# A minibinder against a nucleotidyl transferase domain protein

The target was a polymerase nucleotidyl transferase domain-containing protein from Coriobacteriia, and the sequence used may be one domain of it. The site combined a largely helical surface of mixed nonpolar and polar residues with a neighboring loop rich in aspartate.

Target sequence: MDALTWAEDAALALEREFGDRLSFVGLQGSRARGEAREDSDIDLVVLLDGITADDLGRCRAVIQKMPRKELACGFVGSTRAIASWPRHELFQFAHDTRPVHGDLSSIIDARFVPDDALCAARIGASGIYHALCHTRVFGDDEQTILEPLFKQAFFVLQALQFARTGRYPETKRDLAKHLAGEEALILEVGRDWEAHRPAGVKGAEKLTDLLLRWSESVMASTSPSNPERERPSTLKPFEAPPTPQAHVRHPSFPG

Starting binder: GIEEKEAKLAAVQTELANVTKAFPALAGGGMGMQLARVFQKHIRELKREIARLIREIEELRRS

A model of the two together, with the target as the first chain:
């Protein structure tokens, strides 16, 4: 199945459903990068002029009539939401999108700077670090989350490379040309997990230690307080909020 | 054979259960959209693999 043809067909159906309210349709992910398997997700981007729960239900109805609808995935939102999206997330979102209908640059400010990529890398690295620590201490088996965490590491490395060179490496193959040592190993484990999956507990612990060490290093090297980094402009020192009183209830985080 | 596929099915079912249990605790807060999407896609891939293995085992049992 050709994902671009699928996305074009989806865009036509969405245009019939929403008319002029359909602002943008795009393709993201491994299919947009030319790295997909036959059963990879089709990452569709749909942007509407405004969005309600009813609009989301109408989007669902369109997608449910598509062939291979079980592969349909992606992002649905309003033009206002995406225009105001955090710059460090929007940075990769924008670079990873192939347009099918409309023009993303007419909706967002696509002028990204190195700090957007450094922030993306730091946040992505913190997510990897926390996932491993939390699951090993409070969860069941962090070995089962290693594969998706190595896949996440690709996006961290991608952001780091953009920050270094000003050029966005669009694919894992392109990124690999620029990496050596530990970074190259991390990328290769994610590119071919079956060839690198650990056989036992000791192998899994080595991969865990690799990601912990690397992600911690990424956070340190991209920190605004690092003297070897571009100095952050004029931010005041962080001042901690007051300690909550005993009668203040903390919200539960949704699971 | 059937035995190999049944062993793989059990392994993938266990992986899905563990990843699914871990995801809500990790996706909350400020982890951001990209890590959440990586986990969601992984969960979706495991579900599709399970469905494929179930069909393959059923076909082998009929033949």
């Amino acid at each position: 199945m050709d994902a671009l043809t699928w996305a074009e067909d989806a865009a036509l159906a969405l245009e019939r459903e929403f008319g002029d309210r359909l602002s943008f349709v795009g393709l993201q992910g491994s299919r947009a990068r030319g790295e997909a398997r036959e059963d990879s997700d089709i990452d569709l981007v749909v942007l509407l002029d405004g969005i309600t729960a009813d609009d989301l239900g109408r989007c669902r109805a369109v997608i449910q009539k598509m062939p291979r609808k079980e592969l349909a995935c992606g992002f649905v939102g309003s033009t206002r939401a995406i225009a105001s999206w955090p710059r460090h997330e929007l940075f990769q979102f924008a670079h990873d999108t192939r347009p099918v209908h409309g023009d993303l640059s007419s909706i967002i400010d696509a002028r990204f700077v190195p700090d957007d990529a450094l922030c993306a890398a730091r946040i992505g690295a913190s997510g990897i670090y926390h996932a491993l620590c939390h699951t090993r201490v409070f969860g069941d088996d962090e070995q089962t989350i290693l594969e998706p965490l190595f896949k996440q590491a690709f996006f961290v490395l991608q952001a780091l490379q953009f920050a270094r060179t000003g050029r966005y490496p669009e694919t894992k193959r392109d990124l690999a040309k620029h990496l050596a040592g530990e970074e190259a190993l991390i990328l290769e484990v994610g590119r071919d997990w079956e060839a690198h999956r650990p056989a036992g507990v000791k192998g899994a612990e080595k991969l865990t230690d690799l990601l912990l060490r690397w992600s911690e290093s990424v956070m340190a090297s991209t920190s605004p307080s690092n003297p070897e980094r571009e100095r952050p402009s004029t931010l005041k020192p962080f001042e901690a909020p007051p300690t909550p009183q005993a009668h203040v209830r903390h919200p539960s985080f949704p699971g | 054979g059937i035995e190999e596929k049944e062993a793989k099915l059990a392994a993938v079912q266990t992986e899905l259960a563990n990843v699914t249990k871990a995801f809500p605790a990790l996706a909350g807060g400020g982890m951001g959209m990209q890590l959440a999407r990586v986990f969601q896609k992984h969960i979706r891939e495991l579900k599709r693999e399970i469905a494929r293995l179930i069909r393959e085992i059923e076909e082998l049992r009929r033949s």

The binder met this site with two helices. The first lay along target A131, D140 and T144, while the second ran from target E89, past P148 and F155, to the acidic loop around D39 and D41.

All structures and binding outcomes here are computed predictions, with no measured affinities behind them. Mutations always refer to the binder, and each variant was made from and compared with the working design, the best one up to that point.

## The second helix and its polar partners

The first variant, M33S+R37E, had an essentially neutral predicted effect. Binder M33 had rested against target F75, W85 and E89, whereas serine offered only a hydrogen bond to E89. Binder R37 gave up its hydrogen bond to target Q28, and the new glutamate sat near the like charge of target D43. New hydrogen bonds from binder Q34 to target Q92 and Q152 may have offset these costs. The starting binder remained the working design.

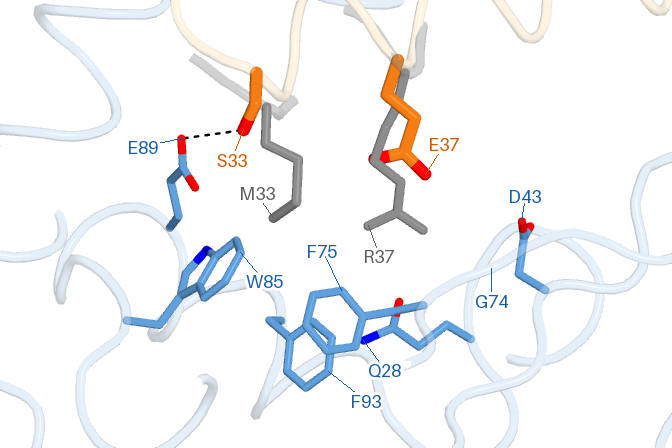
M33S+R37E, with old side chains in gray, new ones in orange and target residues, including Q28, D43, F75, W85 and E89, in blue. These views use one predicted model apiece and draw its polar contacts as dashes; only those that persist from model to model count as bonds in the text.

For K41T+R44F, the predicted effect was negative. Binder K41 had formed a salt bridge with target D43, and binder R44 had paired with target D41 while hydrogen bonding to the backbone of target E70, L71 and A72. The variant could not be placed reliably, but removing positive charge opposite an acidic patch was a plausible cause.

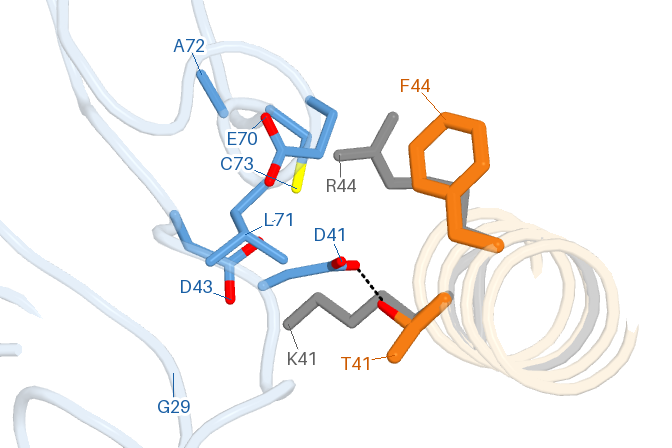
K41T+R44F beside target D41, D43 and E70 through C73.

R37L+R44H also had a negative predicted effect. Leucine cannot reproduce the side-chain hydrogen bond from binder R37 to target Q28, and histidine is shorter than arginine and usually uncharged. With no trustworthy model of the complex, loss of the network around binder R44 remained an inference. Neither pair of mutations was kept.

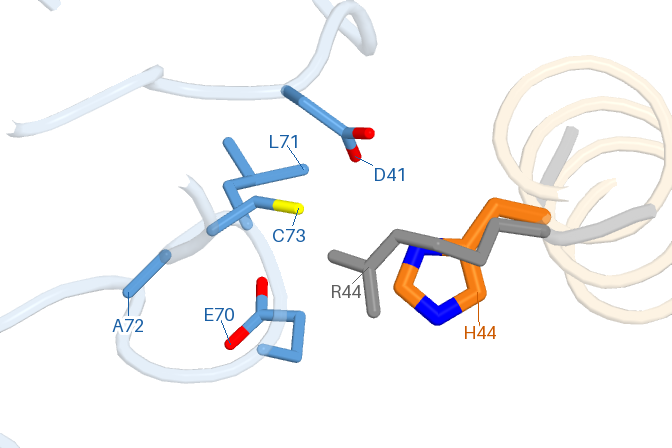
R44H with target D41, E70, L71, A72 and C73.

## The first helix and the connecting loop

With A25K+G29Q+G32P, the predicted effect was positive. Binder G29 had made no lasting contact, but glutamine reached target H130 and H134. In the binder's loop, G32 had only grazed target E89, whereas proline settled against target I123 and G127. Binder K25, like the alanine before it, stayed at the margin. Replacing the glycines probably added contact surface and stiffened the turn, although no mutation was tested alone. All three entered the working design.

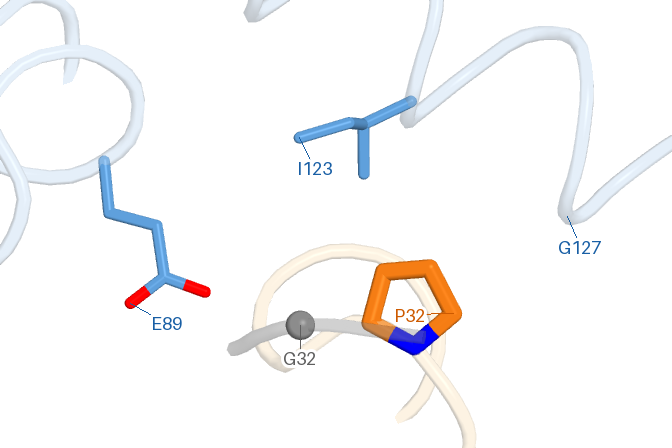
G32P with target E89, I123 and G127.

The predicted effect of A22L+Q29K was negative. Leucine gained contact with target T135, where alanine had merely brushed target I145. However, binder K29 scarcely reached target H130, giving up the glutamine's packing against H130 and H134, and binder P32 left target G127. These losses may have outweighed the new contact, and the variant was set aside.

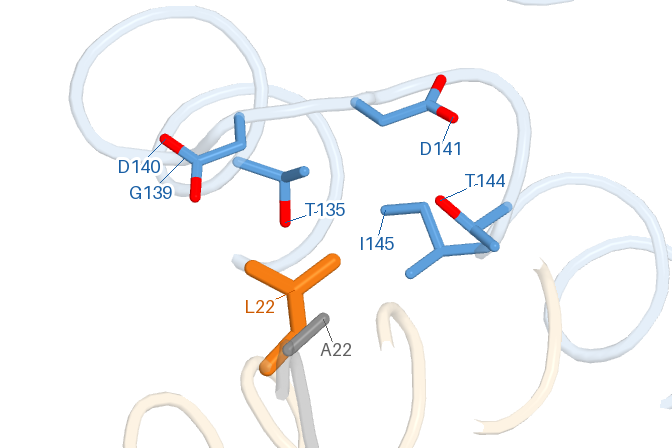
A22L near target T135, D140, T144 and I145.

N18L+L26A produced a strongly negative predicted effect. Binder L26 had lain against target A131 and H134, but alanine reached only A131. Binder L18 retained the asparagine's contact with target T144 and added D140. Shrinking position 26 probably left a gap in the interface, though the two mutations could not be separated.

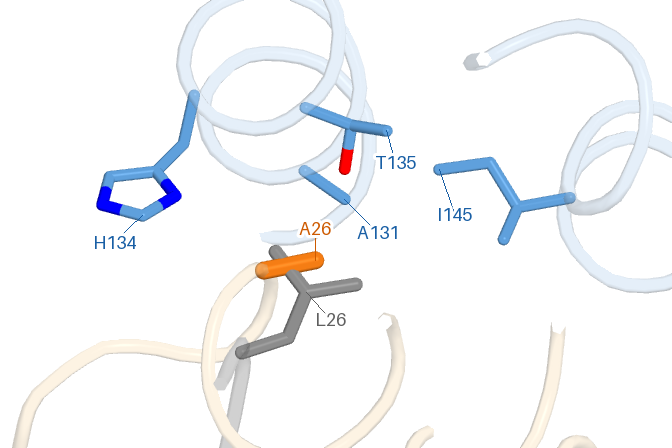
L26A facing target A131, H134, T135 and I145.

For L26F+R48W, the predicted effect was again strongly negative, and the binder's placement was uncertain. Binder R48 had made a salt bridge with target D41, a hydrogen bond to the backbone of target D39 and contact with target L71. Tryptophan lacks the charge for that role, and a rigid phenyl ring may have fitted poorly into the space that binder L26 had filled.

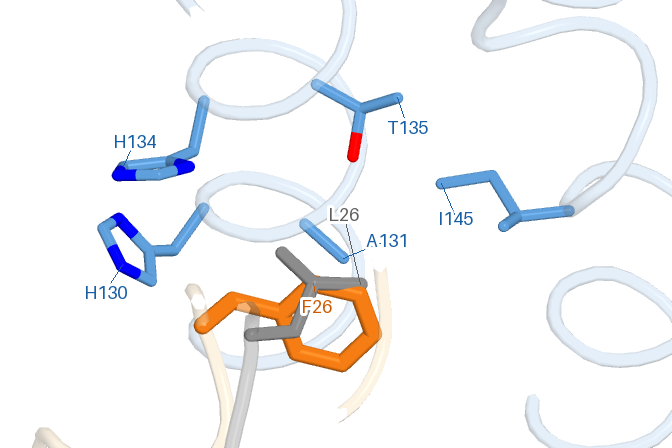
L26F among target H130, A131, H134, T135 and I145.

## Both helices and the charged rim

H42R+E45F had a large negative predicted effect. Binder H42 had sat against target E147 and P148. Arginine kept P148 and formed a salt bridge with E147, but it also approached the positive charge of target R197. Phenylalanine replaced the salt bridge between binder E45 and target K151 with packing against target D39. An aromatic ring beside a carboxylate was probably a poor exchange for an ion pair.

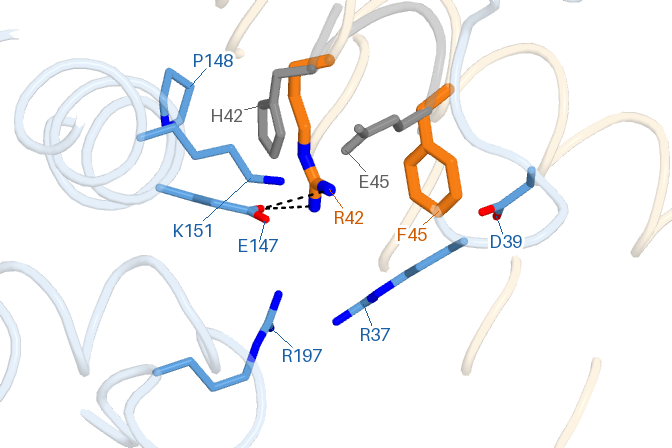
H42R+E45F with target D39, E147, P148, K151 and R197.

Next came E15D+K25Y, whose predicted effect was strongly negative. The shorter aspartate no longer lay close to the like charge of target E147, and tyrosine turned a glancing contact with target H134 into packing and a hydrogen bond. Meanwhile, binder L26 lost target H134 and binder P32 lost target G127. Tyrosine may have displaced existing packing, but the contacts did not readily explain so large a drop.

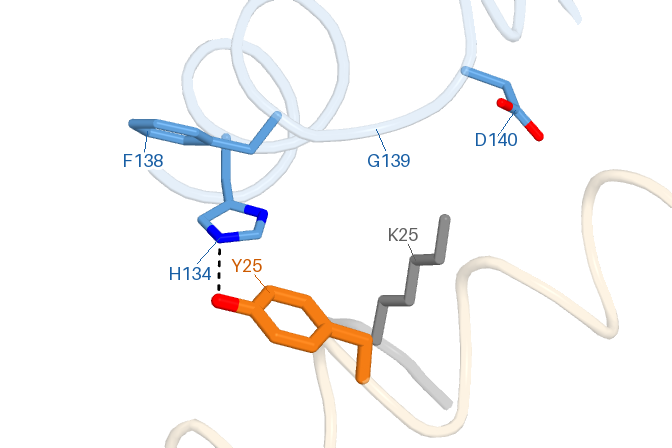
K25Y beside target H134, F138, G139 and D140.

The triple mutation L26W+H42W+R52G gave a strongly negative predicted effect. No dependable arrangement of the complex emerged. The tryptophans may have crowded the places where binder L26 had met target A131 and H134 and binder H42 had met target E147 and P148. Glycine also removed the charge through which binder R52 had paired with target D39.

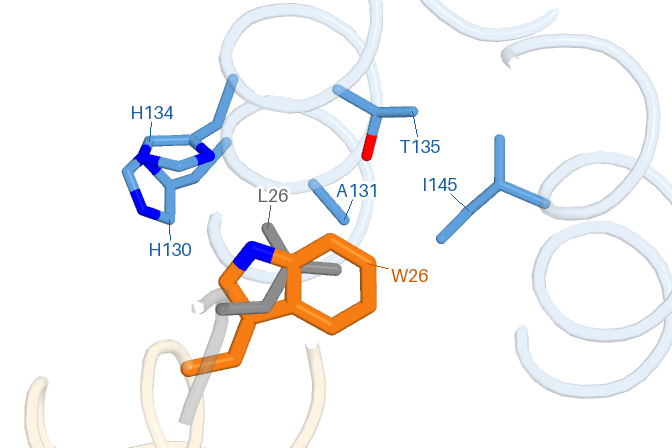
L26W with target H130, A131, H134, T135 and I145.

In K8R+V38T, the predicted effect was negative. Binder position 8 remained a positive charge near target R197. Binder V38 had touched target P148, Q152 and F155, whereas threonine gained a hydrogen bond to Q152 but lost F155. Threonine resembles valine with a hydroxyl in place of one methyl, so the result suggested a preference for nonpolar surface here. New hydrogen bonds from binder Q29 to target H130 and H134 did not rescue the variant.

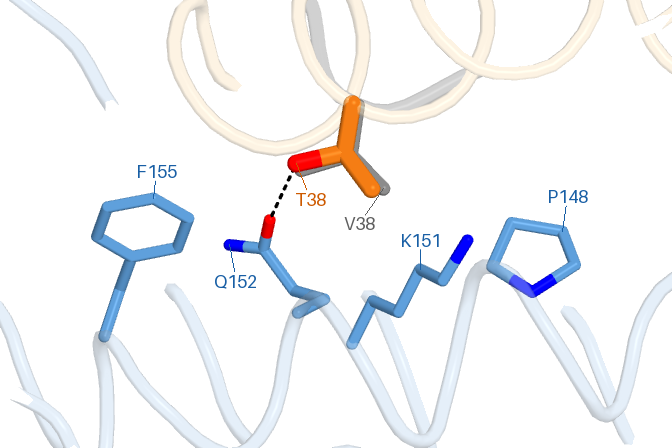
V38T against target P148, K151, Q152 and F155.

K25R+R48M likewise had a negative predicted effect. Binder R25 gained a hydrogen bond to the backbone of target F138, which lysine had only skimmed. Methionine lay against target D39 but lacked the hydrogen bond that binder R48 had made there and its salt bridge to target D41. Length without charge seemed insufficient beside the acidic loop.

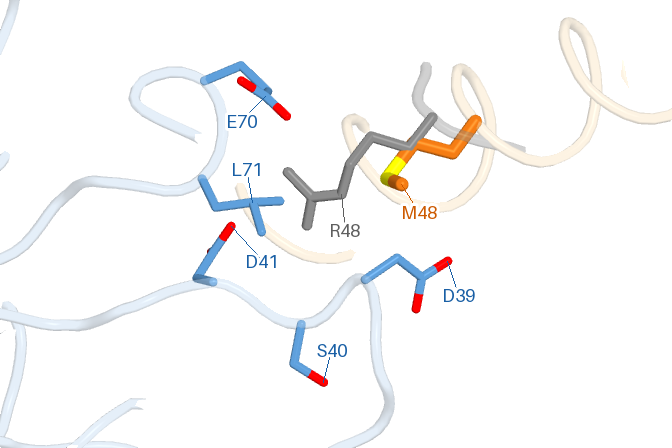
R48M near target D39, S40, D41, E70 and L71.

The predicted effect of L26Y+R44P was strongly negative, and the modelled complex was too uncertain to interpret. Proline cannot make the salt bridge and hydrogen bonds of binder R44, and it tends to disrupt a helix. Tyrosine may also have been too bulky beside target A131 and H134. However, each aromatic tried at binder position 26 had come with the loss of an interface arginine, so its own cost was unknown.

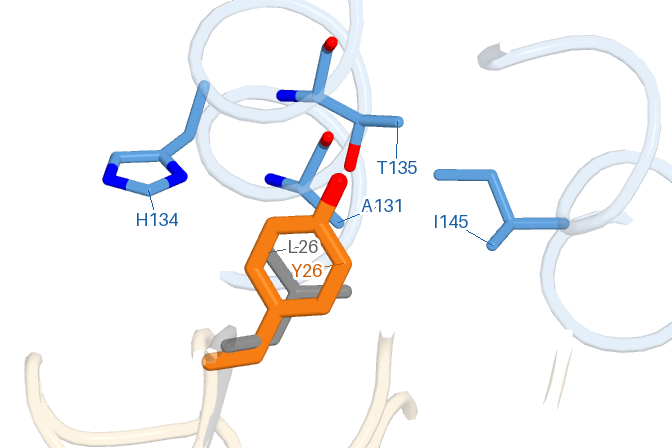
L26Y, laid onto the earlier design's pose, with target A131, H134, T135 and I145.

## The middle of the second helix and its flanks

V38G+R52N had a strongly negative predicted effect. Glycine removed the side chain that had met target P148, Q152 and F155, and neutral asparagine could not replace the salt bridge to target D39. The variant found no convincing position on the target, so a cavity, a looser helix and lost attraction were all possible causes. The working design still carried only A25K+G29Q+G32P.

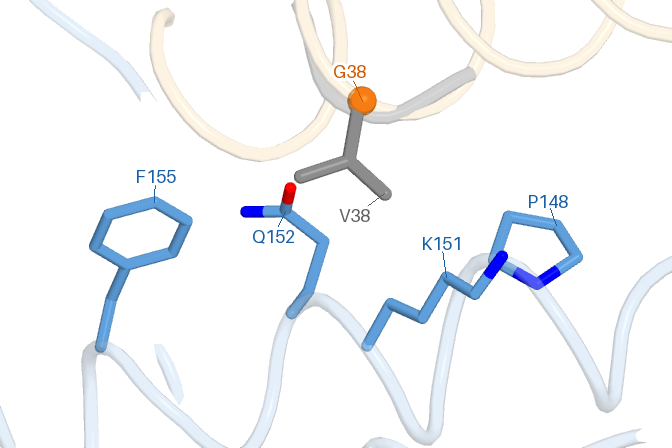
V38G opposite target P148, K151, Q152 and F155.

V38I+E49K had a strongly positive predicted effect. Isoleucine preserved the valine's contacts with target P148, Q152 and F155 and extended to target K151. Binder E49 had made no regular contact, and lysine only brushed target D39, but the charge reversal may have suited the acidic loop even at a distance. Binder Q34 also gained hydrogen bonds to target Q92 and Q152, while binder L26 traded target H134 for I145. Fuller packing and better charge matching could both have contributed, and both mutations were carried forward.

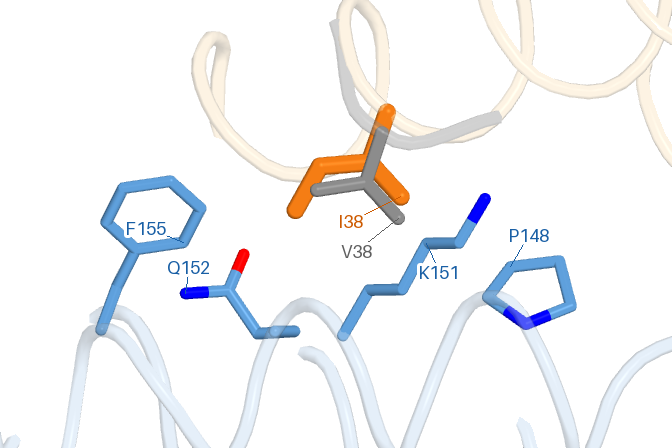
V38I with target P148, K151, Q152 and F155.

For I38V+E45R, the predicted effect was negative. The restored valine touched only target P148 and F155, and binder Q34 and L35 lost their hydrogen bonds to target Q152. Arginine formed a salt bridge with target E147, but it put positive charge near the target's R37 and K151, the latter being the former partner of binder E45. Thinner packing, repulsion or both could have been responsible.

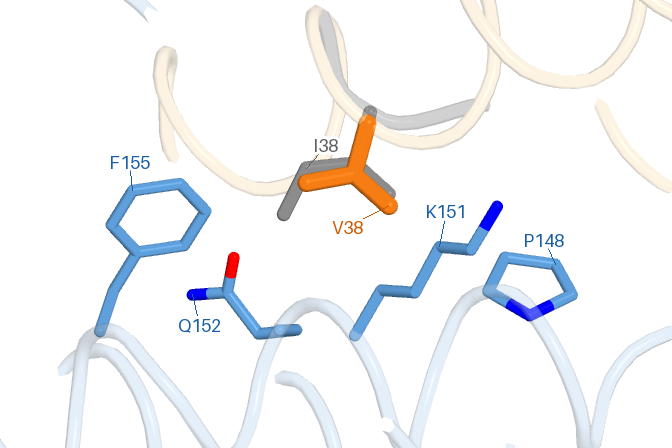
I38V beside target P148, K151, Q152 and F155.

A large negative predicted effect followed L35F+R52Y. Phenylalanine kept the leucine's contacts with target G127, L149 and Q152 but lost its backbone hydrogen bond to Q152. Binder L26, Q29 and P32 each lost some packing, which suggested that the ring had pushed this end of the binder outward. Tyrosine gave up the salt bridge to target D39 and found no stable partner. The working design was unchanged.

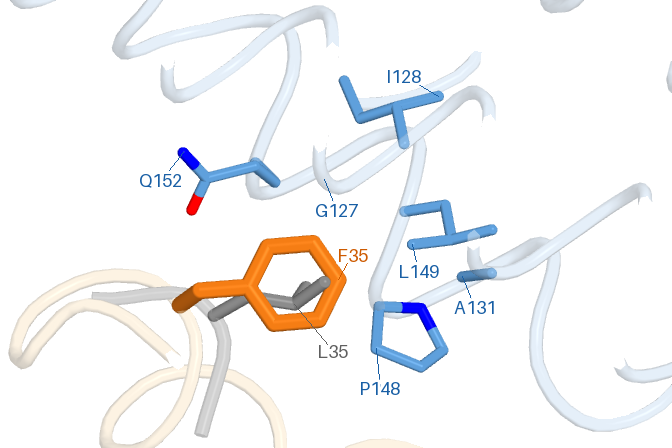
L35F among target G127, I128, A131, P148, L149 and Q152.

With N18G+M33H, the predicted effect was positive. Binder M33 had simply leaned on target E89, whereas histidine hydrogen bonded to it. Glycine reduced the contact of binder position 18 with target T144 to a light touch, and binder L26 regained target H134. Serine at position 33 had also bonded to target E89 in a variant with no net gain, so that bond alone could not be credited. Both mutations were kept.

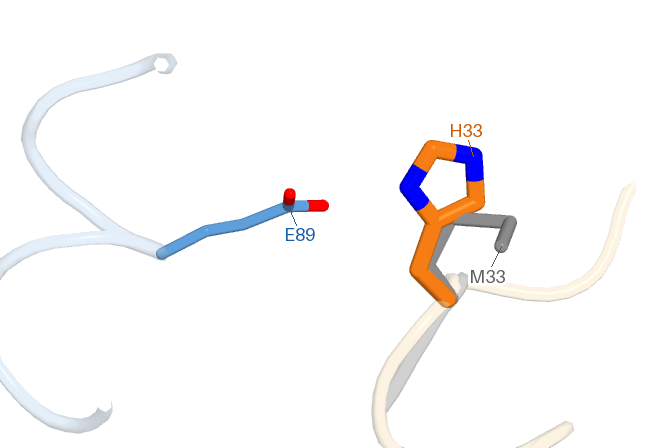
M33H with target E89.

## The interface as a whole

The best design overall carried N18G+A25K+G29Q+G32P+M33H+V38I+E49K, and their combined predicted effect relative to the start was strongly positive.

Final binder: GIEEKEAKLAAVQTELAGVTKAFPKLAGQGMPHQLARIFQKHIRELKRKIARLIREIEELRRS

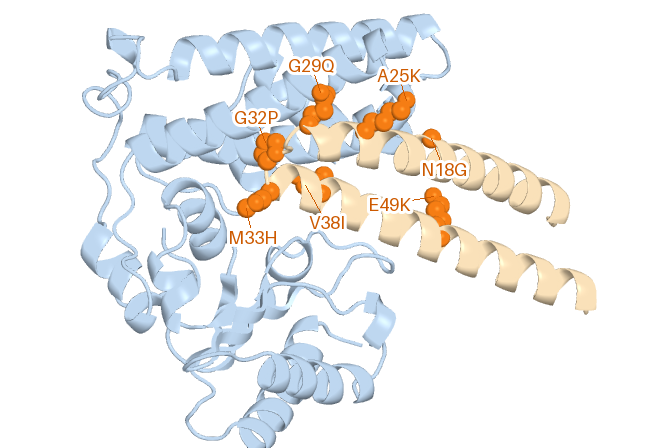
The final complex, with the target in pale blue, the binder in pale orange and side chains that differ from the start as orange spheres.

Because mutations were always tested together, preferences at single positions were inferences. At the center, the predictions favored closely fitted nonpolar side chains: binder L26 against target A131, H134 and I145, binder L35 against target G127 and L149, and binder I38 against target P148 and F155. Binder F39, which was never varied, covered target I145, P148 and L149. Around the turn, the favored design set binder Q29 against target H130 and H134, binder P32 against target I123 and G127, and the polar binder residues H33 and Q34 within hydrogen-bonding reach of target E89, Q92 and Q152.

Along the second helix, the predictions favored complementary charge. Binder K41, R44, R48 and R52 paired with the patch formed by target D39, D41 and D43, with binder K49 nearby. Binder E45 paired with target K151, and binder H42 lay against target E147 and P148. The changes to avoid, by these predictions, were removing positive charge opposite the acidic loop, replacing the glutamate at binder position 45, placing aromatic rings at 26 or 35, shrinking 26 or 38, and making 38 polar.